Biochemist: The target is a DUF5071 domain-containing protein from Flavobacterium: MRNELQNIFDLIPKEKGDYKRAKNLKNYNVAELKPIIPNLLEWIQDMNWPISGIVAEYLVDNFIEIENEIYPILITVDHIWKWNVINIFKDLIVDEKNIEIIKRIAKNPTEMEKSEELDLLCKEVVEKRKW

The starting design is a 94-residue minibinder: NEVIEFLKELIEIFKNKPPEELEKIFIEILEELIEELKKYDPDDDDVKGLESQLKFKKKYGSYPKDSERLQKAFLEILKELLKKYEKKEKEEKQ

In silico complex, binder last:
């Protein structure tokens, strides 16, 4: 137990340029990484960070197993993180709780959601997915 | 040495141009940087990371108000690359 928790948490990239850890994620089945998926999702808060694309690619490839972890992000006030999550996973989202949030933003955005163009993104997603 | 001078040139560009202008030319700059670094070491992890960034940006685009974050993040990347190649140059002279 203790050793496995240390090993799993050691797989989280330590810094924005930690390409080695980011690339190594592909060597693990997502079931093994479930406890650190929230930490991996933090790496897509800003897609300009050097490793964010590598981490995002792993999450996309395993999205069926990790979709439940995006709900807390979709209800956060961090609208850039929310924008990135919606944009990256738009073709993969199937959970009704997540769909309802995206539909609400598309139809009834807050002023902050409008100013960050979340409403435009969500309208595009609703139209494309025919929700 | 040529990589070092190229990196210094890119750092000056990214420090001195408005973020919105940098965003418009970012893909071209990233492609040029990758090409120059591959002349030195095509299997380098930094090169592969930049290629992933290029692929991702072309496929997904970016958050529309992202130009200042792009500027800041890429300057950090360039400065770390410069330190790496300056260290390599000193080690080669010894």
């Amino acid at each position: 137990m203790r050793n496995e928790l240390q090993n799993i948490f050691d797989l989280i990239p330590k810094e924005k340029g930690d390409y080695k850890r980011a690339k190594n994620l592909k060597n693990y089945n997502v079931a093994e990484l479930k406890p650190i998926i929230p930490n991996l999702l933090e790496w897509i808060q800003d897609m300009n960070w050097p490793i964010s694309g590598i981490v995002a690619e792993y999450l996309v490839d395993n999205f069926i197993e990790i979709e439940n972890e995006i709900y807390p992000i979709l209800i956060t006030v961090d609208h850039i993180w929310k924008w990135n999550v919606i944009n990256i996973f738009k073709d993969l989202i199937v959970d009704e709780k997540n769909i309802e949030i995206i539909k609400r933003i598309a139809k009834n955005p807050t002023e902050m959601e409008k100013s960050e163009e979340l409403d435009l993104l969500c309208k595009e997603v609703v139209e494309k997915r025919k929700w | 040495n040529e990589v070092i001078e190229f990196l210094k040139e890119l750092i000056e560009i990214f420090k001195n141009k408005p973020p919105e202008e940098l965003e418009k030319i970012f893909i071209e700059i990233l492609e040029e940087l990758i090409e120059e670094l591959k002349k030195y070491d095509p299997d380098d992890d930094d090169v592969k990371g930049l290629e992933s960034q290029l692929k991702f940006k072309k496929k997904y685009g970016s958050y529309p108000k992202d130009s200042e974050r792009l500027q800041k993040a890429f300057l950090e990347i360039l400065k770390e690359l410069l330190k790496k190649y300056e260290k390599k140059e000193k080690e080669e002279k010894q």

How does it sit?

Structural biologist: Its third and fourth helices and the loop between them face the target. Binder Phe56 lies against target Met47, Gly53, Ala56 and Ile88, while the loop's Tyr63 and Pro64 meet target Trp83. The fourth helix passes target Asn48 and Pro50. All structures and binding changes here are computed, not measured.

Biochemist: Is K57E/A73R beneficial, detrimental or neutral?

Structural biologist: Strongly detrimental, by prediction. Binder Lys57 hydrogen-bonds to target Asn48, whereas glutamate finds no lasting partner. Ala73 also rests on Asn48, but the much longer arginine reaches target Ile80 and pairs with Glu116 in an altered pose. That salt bridge apparently cannot compensate.

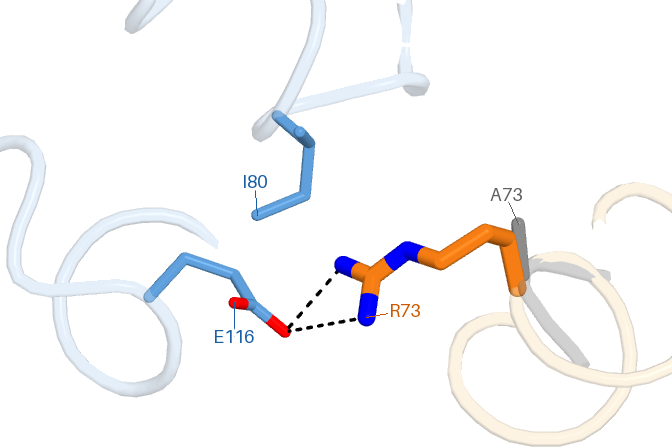
A73R near target Ile80 and Glu116, with the old binder laid onto the new pose; close-ups show old side chains gray, new ones orange and target residues blue. Dashes in these pictures mark polar contacts in a single prediction; the text counts only contacts that most of the models share.

Biochemist: Would you expect S52T/I77P to help the binder engage?

Structural biologist: No, it should hinder engagement badly. Binder position 52 still touches target Ile54, and 77 still touches Pro50, so contacts don't explain it. Proline may disrupt the fourth helix, though threonine could share the blame.

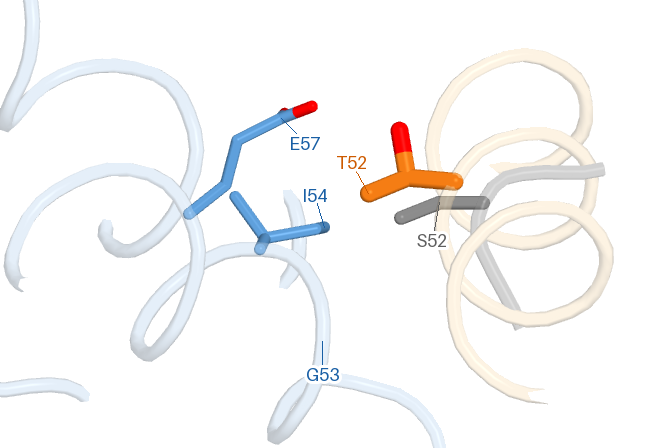
S52T beside target Gly53, Ile54 and Glu57.

Biochemist: How does F56R/L70F look?

Structural biologist: Very poor; predicted binding deteriorates and the model cannot place the binder reliably. Arginine brings a charge to the largely nonpolar patch Phe56 covers, and phenylalanine adds bulk where binder Leu70 meets target Asn48. Either could be responsible.

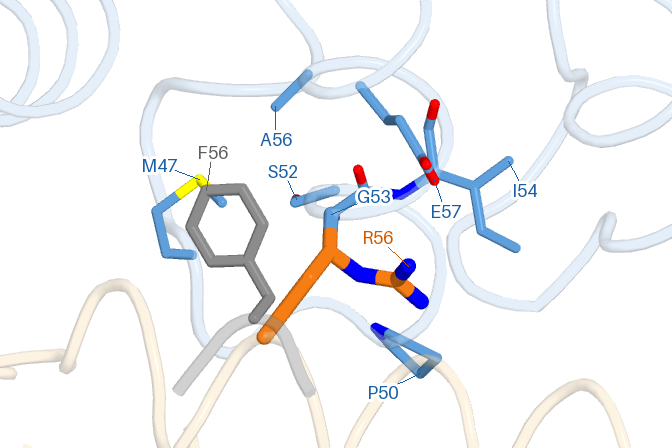
F56R with target Met47, Gly53, Ala56 and Glu57.

Biochemist: True or false: Y63H/K65R would cost some binding.

Structural biologist: True, the model predicts a loss. Like tyrosine, binder His63 contacts target Ile80 and Trp83 and hydrogen-bonds to Glu116, even adding a bond to its backbone. Arg65 keeps lysine's bond to the backbone of target Ser115. The contacts offer no clear cause; perhaps the smaller ring covers the nonpolar surface less well.

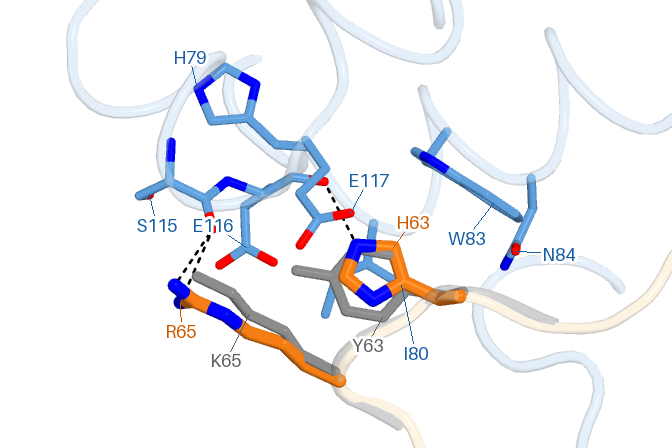
Y63H/K65R near target Ile80, Trp83, Ser115 and Glu116.

Biochemist: Is Y60L favourable?

Structural biologist: It is predicted to be neutral, so the parent stays. Leucine preserves the packing on target Ile88, and the hydrogen bond to target Asn87 comes from the binder's backbone. The aromatic ring seems dispensable.

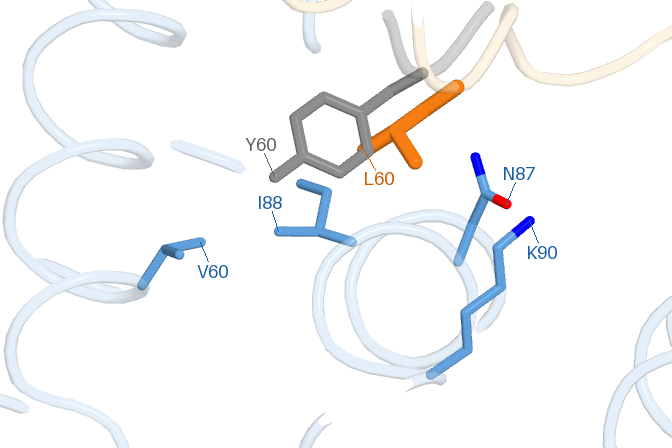
Y60L beside target Asn87 and Ile88.

Biochemist: Which label fits K57Q/P64M?

Structural biologist: Detrimental, with a large predicted loss and no trustworthy pose. In the parent, Lys57 bonds to target Asn48, and Pro64 nestles against target Trp83 and Glu117. Methionine may loosen a loop that proline stiffens, but its effect is entangled with glutamine's.

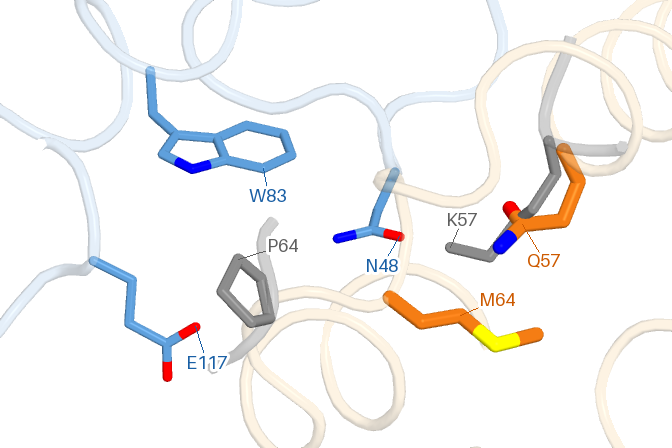
K57Q/P64M laid onto the parent's pose, with target Asn48, Trp83 and Glu117.

Biochemist: Should R69K/E76R help?

Structural biologist: No, it is expected to hinder engagement severely. Binder Arg69 lies against target Ile80, which lysine only grazes. Binder Glu76 forms a salt bridge with target Lys16, and arginine replaces that attraction with a like charge and scant contact. Both changes could contribute.

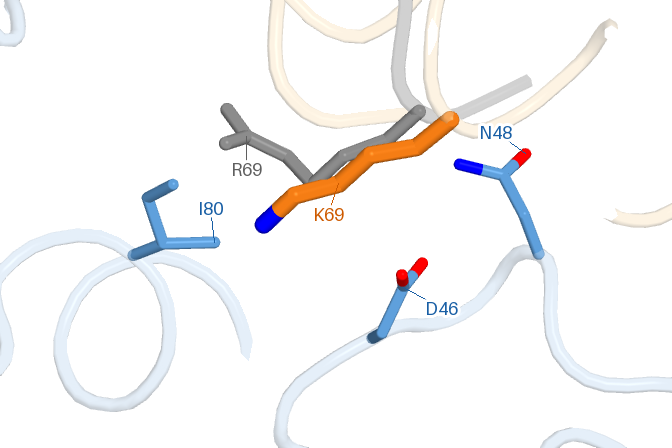
R69K near target Asp46, Asn48 and Ile80.

Biochemist: What is the outlook for Y63T/L70Y?

Structural biologist: Poor; computed binding falls sharply, and the placement becomes uncertain. Threonine is probably too short to reproduce Tyr63's contacts with target Ile80, Trp83 and Glu116, while tyrosine at binder position 70 may crowd target Asn48.

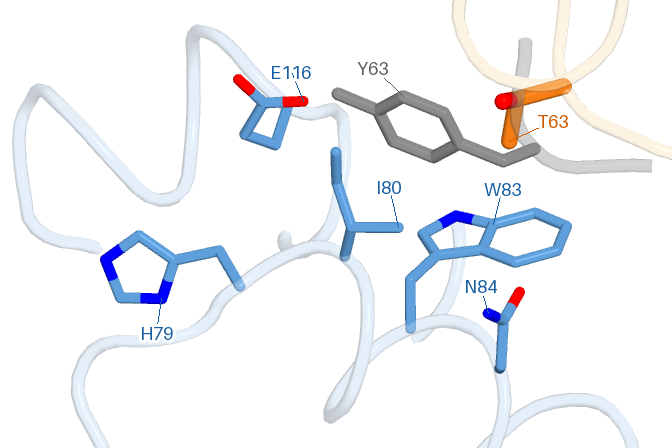
Y63T with target Ile80, Trp83 and Glu116.

Biochemist: True or false: L70Q would sacrifice binding.

Structural biologist: False; it gains predicted binding and becomes the parent. Glutamine rests on target Asn48 as leucine does, and its amide plausibly suits that polar neighbour better. Further away, binder Ser52 picks up a hydrogen bond to the backbone of target Ile54.

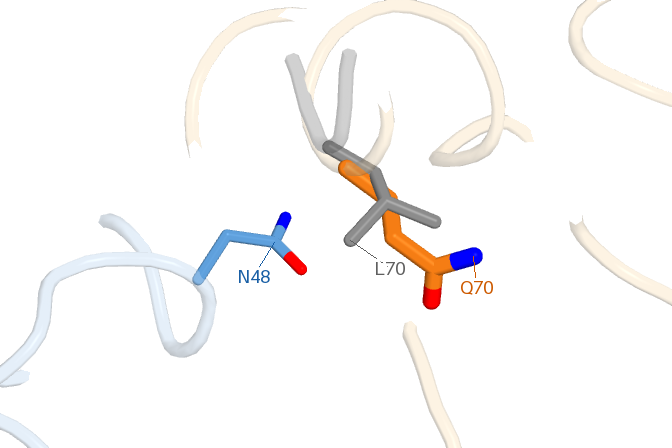
L70Q beside target Asn48.

Biochemist: Is D46M a favourable change?

Structural biologist: Yes, favourable in the prediction, and it joins L70Q in the parent. The binder's Asp46 hardly reaches target Tyr19, but methionine settles against it, a natural pairing of flexible hydrophobic chain and aromatic ring. Binder Leu50 also gains contact with target Pro50, and binder Ser52 with Gly53 and Glu57.

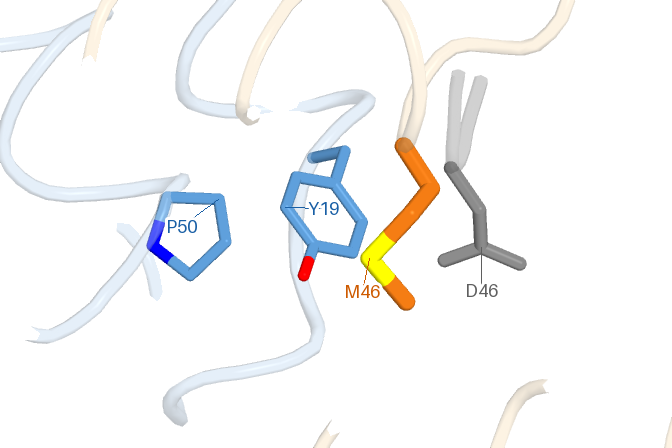
D46M with target Tyr19 and Pro50.

Biochemist: How would you label L50M/D66K?

Structural biologist: Heavily detrimental, the model says. Methionine gives up most of binder Leu50's contact with target Pro50. Binder Asp66 sits near the like-charged target Asp46, so lysine might seem a better match, but it loses aspartate's hydrogen bond to target Asn48. Binder Ala73 leaves Asn48 too. That bond may matter more than the repulsion, though neither change is isolated.

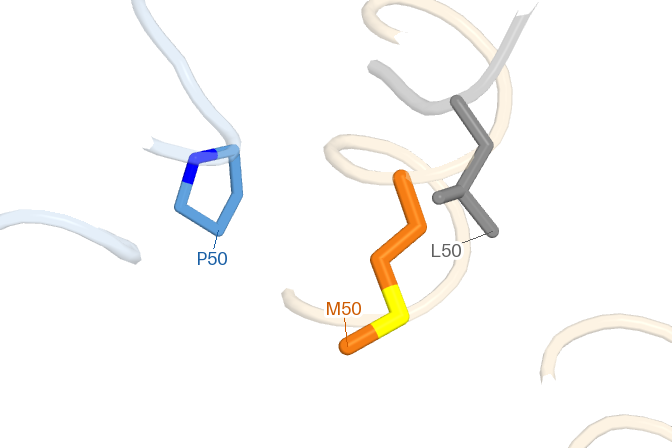
L50M beside target Pro50.

Biochemist: Would you expect K48T/F56I to help?

Structural biologist: Yes, it should help, and both changes enter the parent. Binder Lys48 only brushes target Ile54, whereas threonine rests against target Lys23, perhaps aided by the removal of a positive charge. Isoleucine, however, retains just faint contacts where Phe56 packs broadly, from target Met47 to Ile88. The contacts don't readily explain a gain, and neither change can take sole credit.

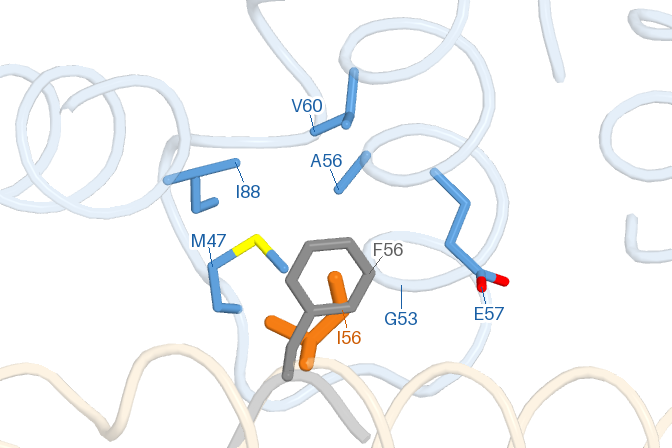
F56I with target Met47, Gly53, Ala56, Glu57 and Ile88.

Biochemist: How does T48I look?

Structural biologist: Unremarkable, with predicted binding about the same, so threonine stays. Both branched side chains lean on target Lys23, suggesting the hydroxyl is unnecessary.

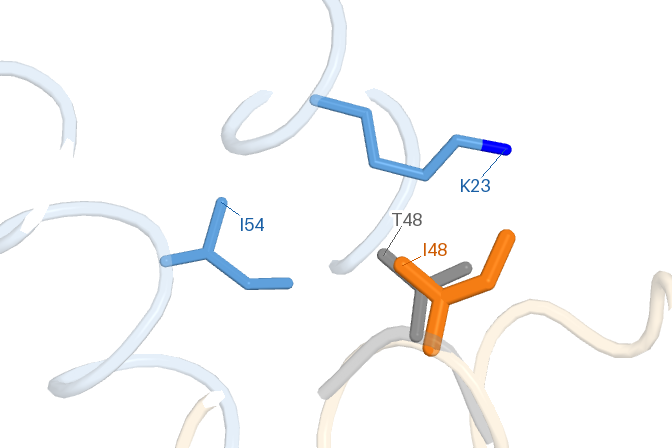
T48I near target Lys23 and Ile54.

Biochemist: True or false: P64A would cost binding.

Structural biologist: True, a great deal by prediction. Alanine cannot maintain proline's contacts with target Trp83 and Glu117. Binder Arg69 also loses its hold on target Ile80 and the salt bridge it makes to target Asp46 in the parent. Proline probably supplies both a ring to set against tryptophan and a loop shape that positions nearby residues.

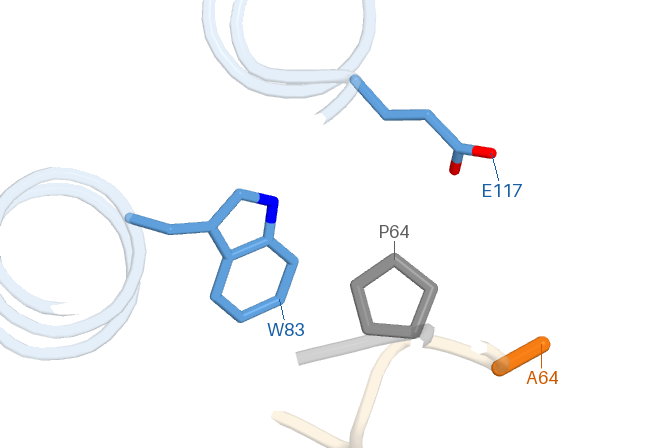
P64A beside target Trp83 and Glu117.

Biochemist: Would Q70Y be favourable?

Structural biologist: No, it is modelled as unfavourable. Tyrosine makes fuller contact with target Asn48 than glutamine, which only skims it in this parent, but binder Arg69 stops packing against target Asp46. A ring here may disturb its neighbours, consistent with the earlier designs carrying aromatics at 70.

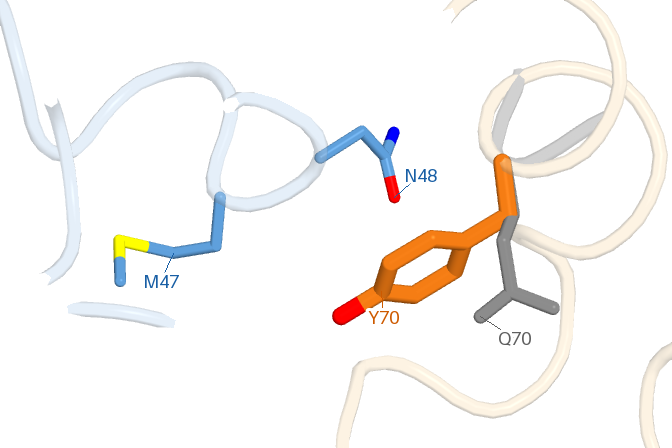
Q70Y near target Met47 and Asn48.

Biochemist: Beneficial, detrimental or neutral for A73N/E76M?

Structural biologist: Neutral as computed, so the parent stands. Asparagine keeps binder Ala73's contacts with target Asn48 and Trp49. Binder Glu76 now lies on Trp49, and methionine moves over to Pro50, while binder Leu50 and Gln53 lose touch with that proline. Gains and losses may cancel.

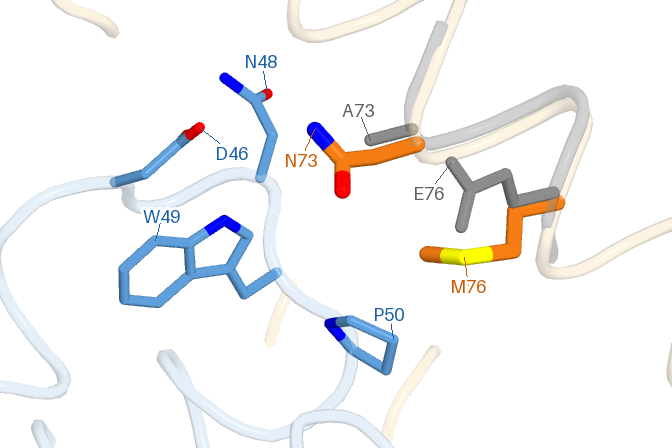
A73N/E76M with target Asn48, Trp49 and Pro50.

Biochemist: Should Y63E help the binder engage?

Structural biologist: No, it should hinder engagement. Glutamate still touches target Ile80 and Trp83, but drops tyrosine's hydrogen bond to Glu116 and puts a negative charge near target Asp46. Binder Arg69 also loses packing on Asp46 and Ile80. A large neutral ring seems better suited to this partly hydrophobic, partly acidic site.

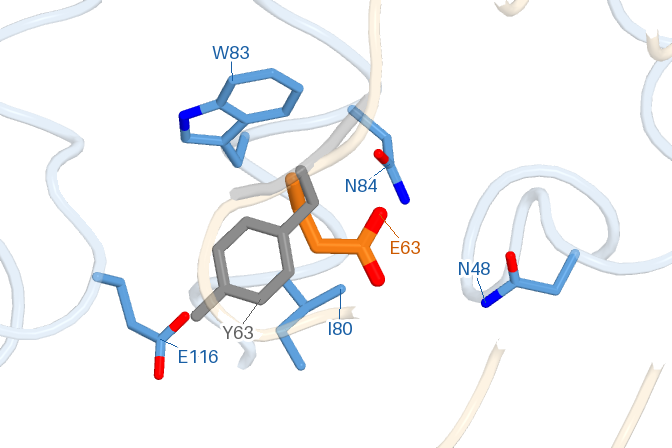
Y63E near target Ile80, Trp83 and Glu116.

Biochemist: Which design comes out best?

Structural biologist: The one carrying D46M/K48T/F56I/L70Q, predicted to bind far better than the start, with a confidently modelled interface: NEVIEFLKELIEIFKNKPPEELEKIFIEILEELIEELKKYDPDDDMVTGLESQLKIKKKYGSYPKDSERQQKAFLEILKELLKKYEKKEKEEKQ

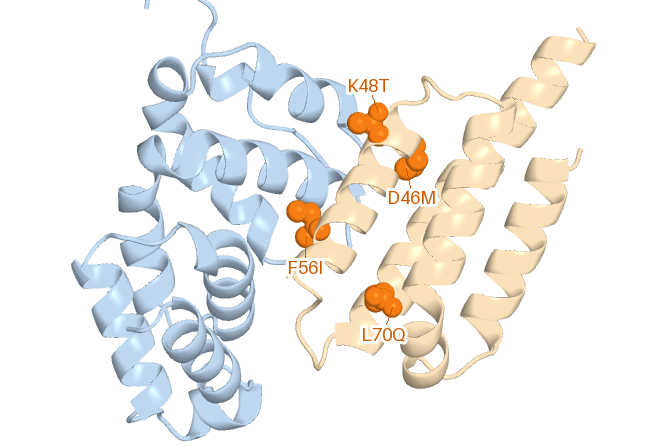
The final complex, with the target pale blue, the binder pale orange and side chains that differ from the start as orange spheres.

Biochemist: What does this target want from a binder?

Structural biologist: The predictions favour keeping the binder's loop intact: Pro64 against target Trp83, and Tyr63 covering Ile80 and Trp83 while bonding to Glu116. In the fourth helix they favour glutamine at 70. Asp66 bonding to target Asn48, Arg69 pairing with target Asp46 and Ile77 on target Trp49 and Pro50 also look worth keeping, though each is only changed in a pair.

In the third helix, they favour methionine at 46 against target Tyr19 and a neutral branched residue at 48 beside target Lys23. Binder Asp45 and Lys55 supply salt bridges to target Lys23 and Glu57. Position 60 accepts tyrosine or leucine, and 56 need not be aromatic, at least alongside Thr48.

They argue against alanine at binder position 64, glutamate at 63 and aromatic bulk at 70. More tentatively, since the evidence comes from paired changes, they disfavour replacing Lys57, adding positive charge at 56, 66, 73 or 76, and putting proline within the fourth helix.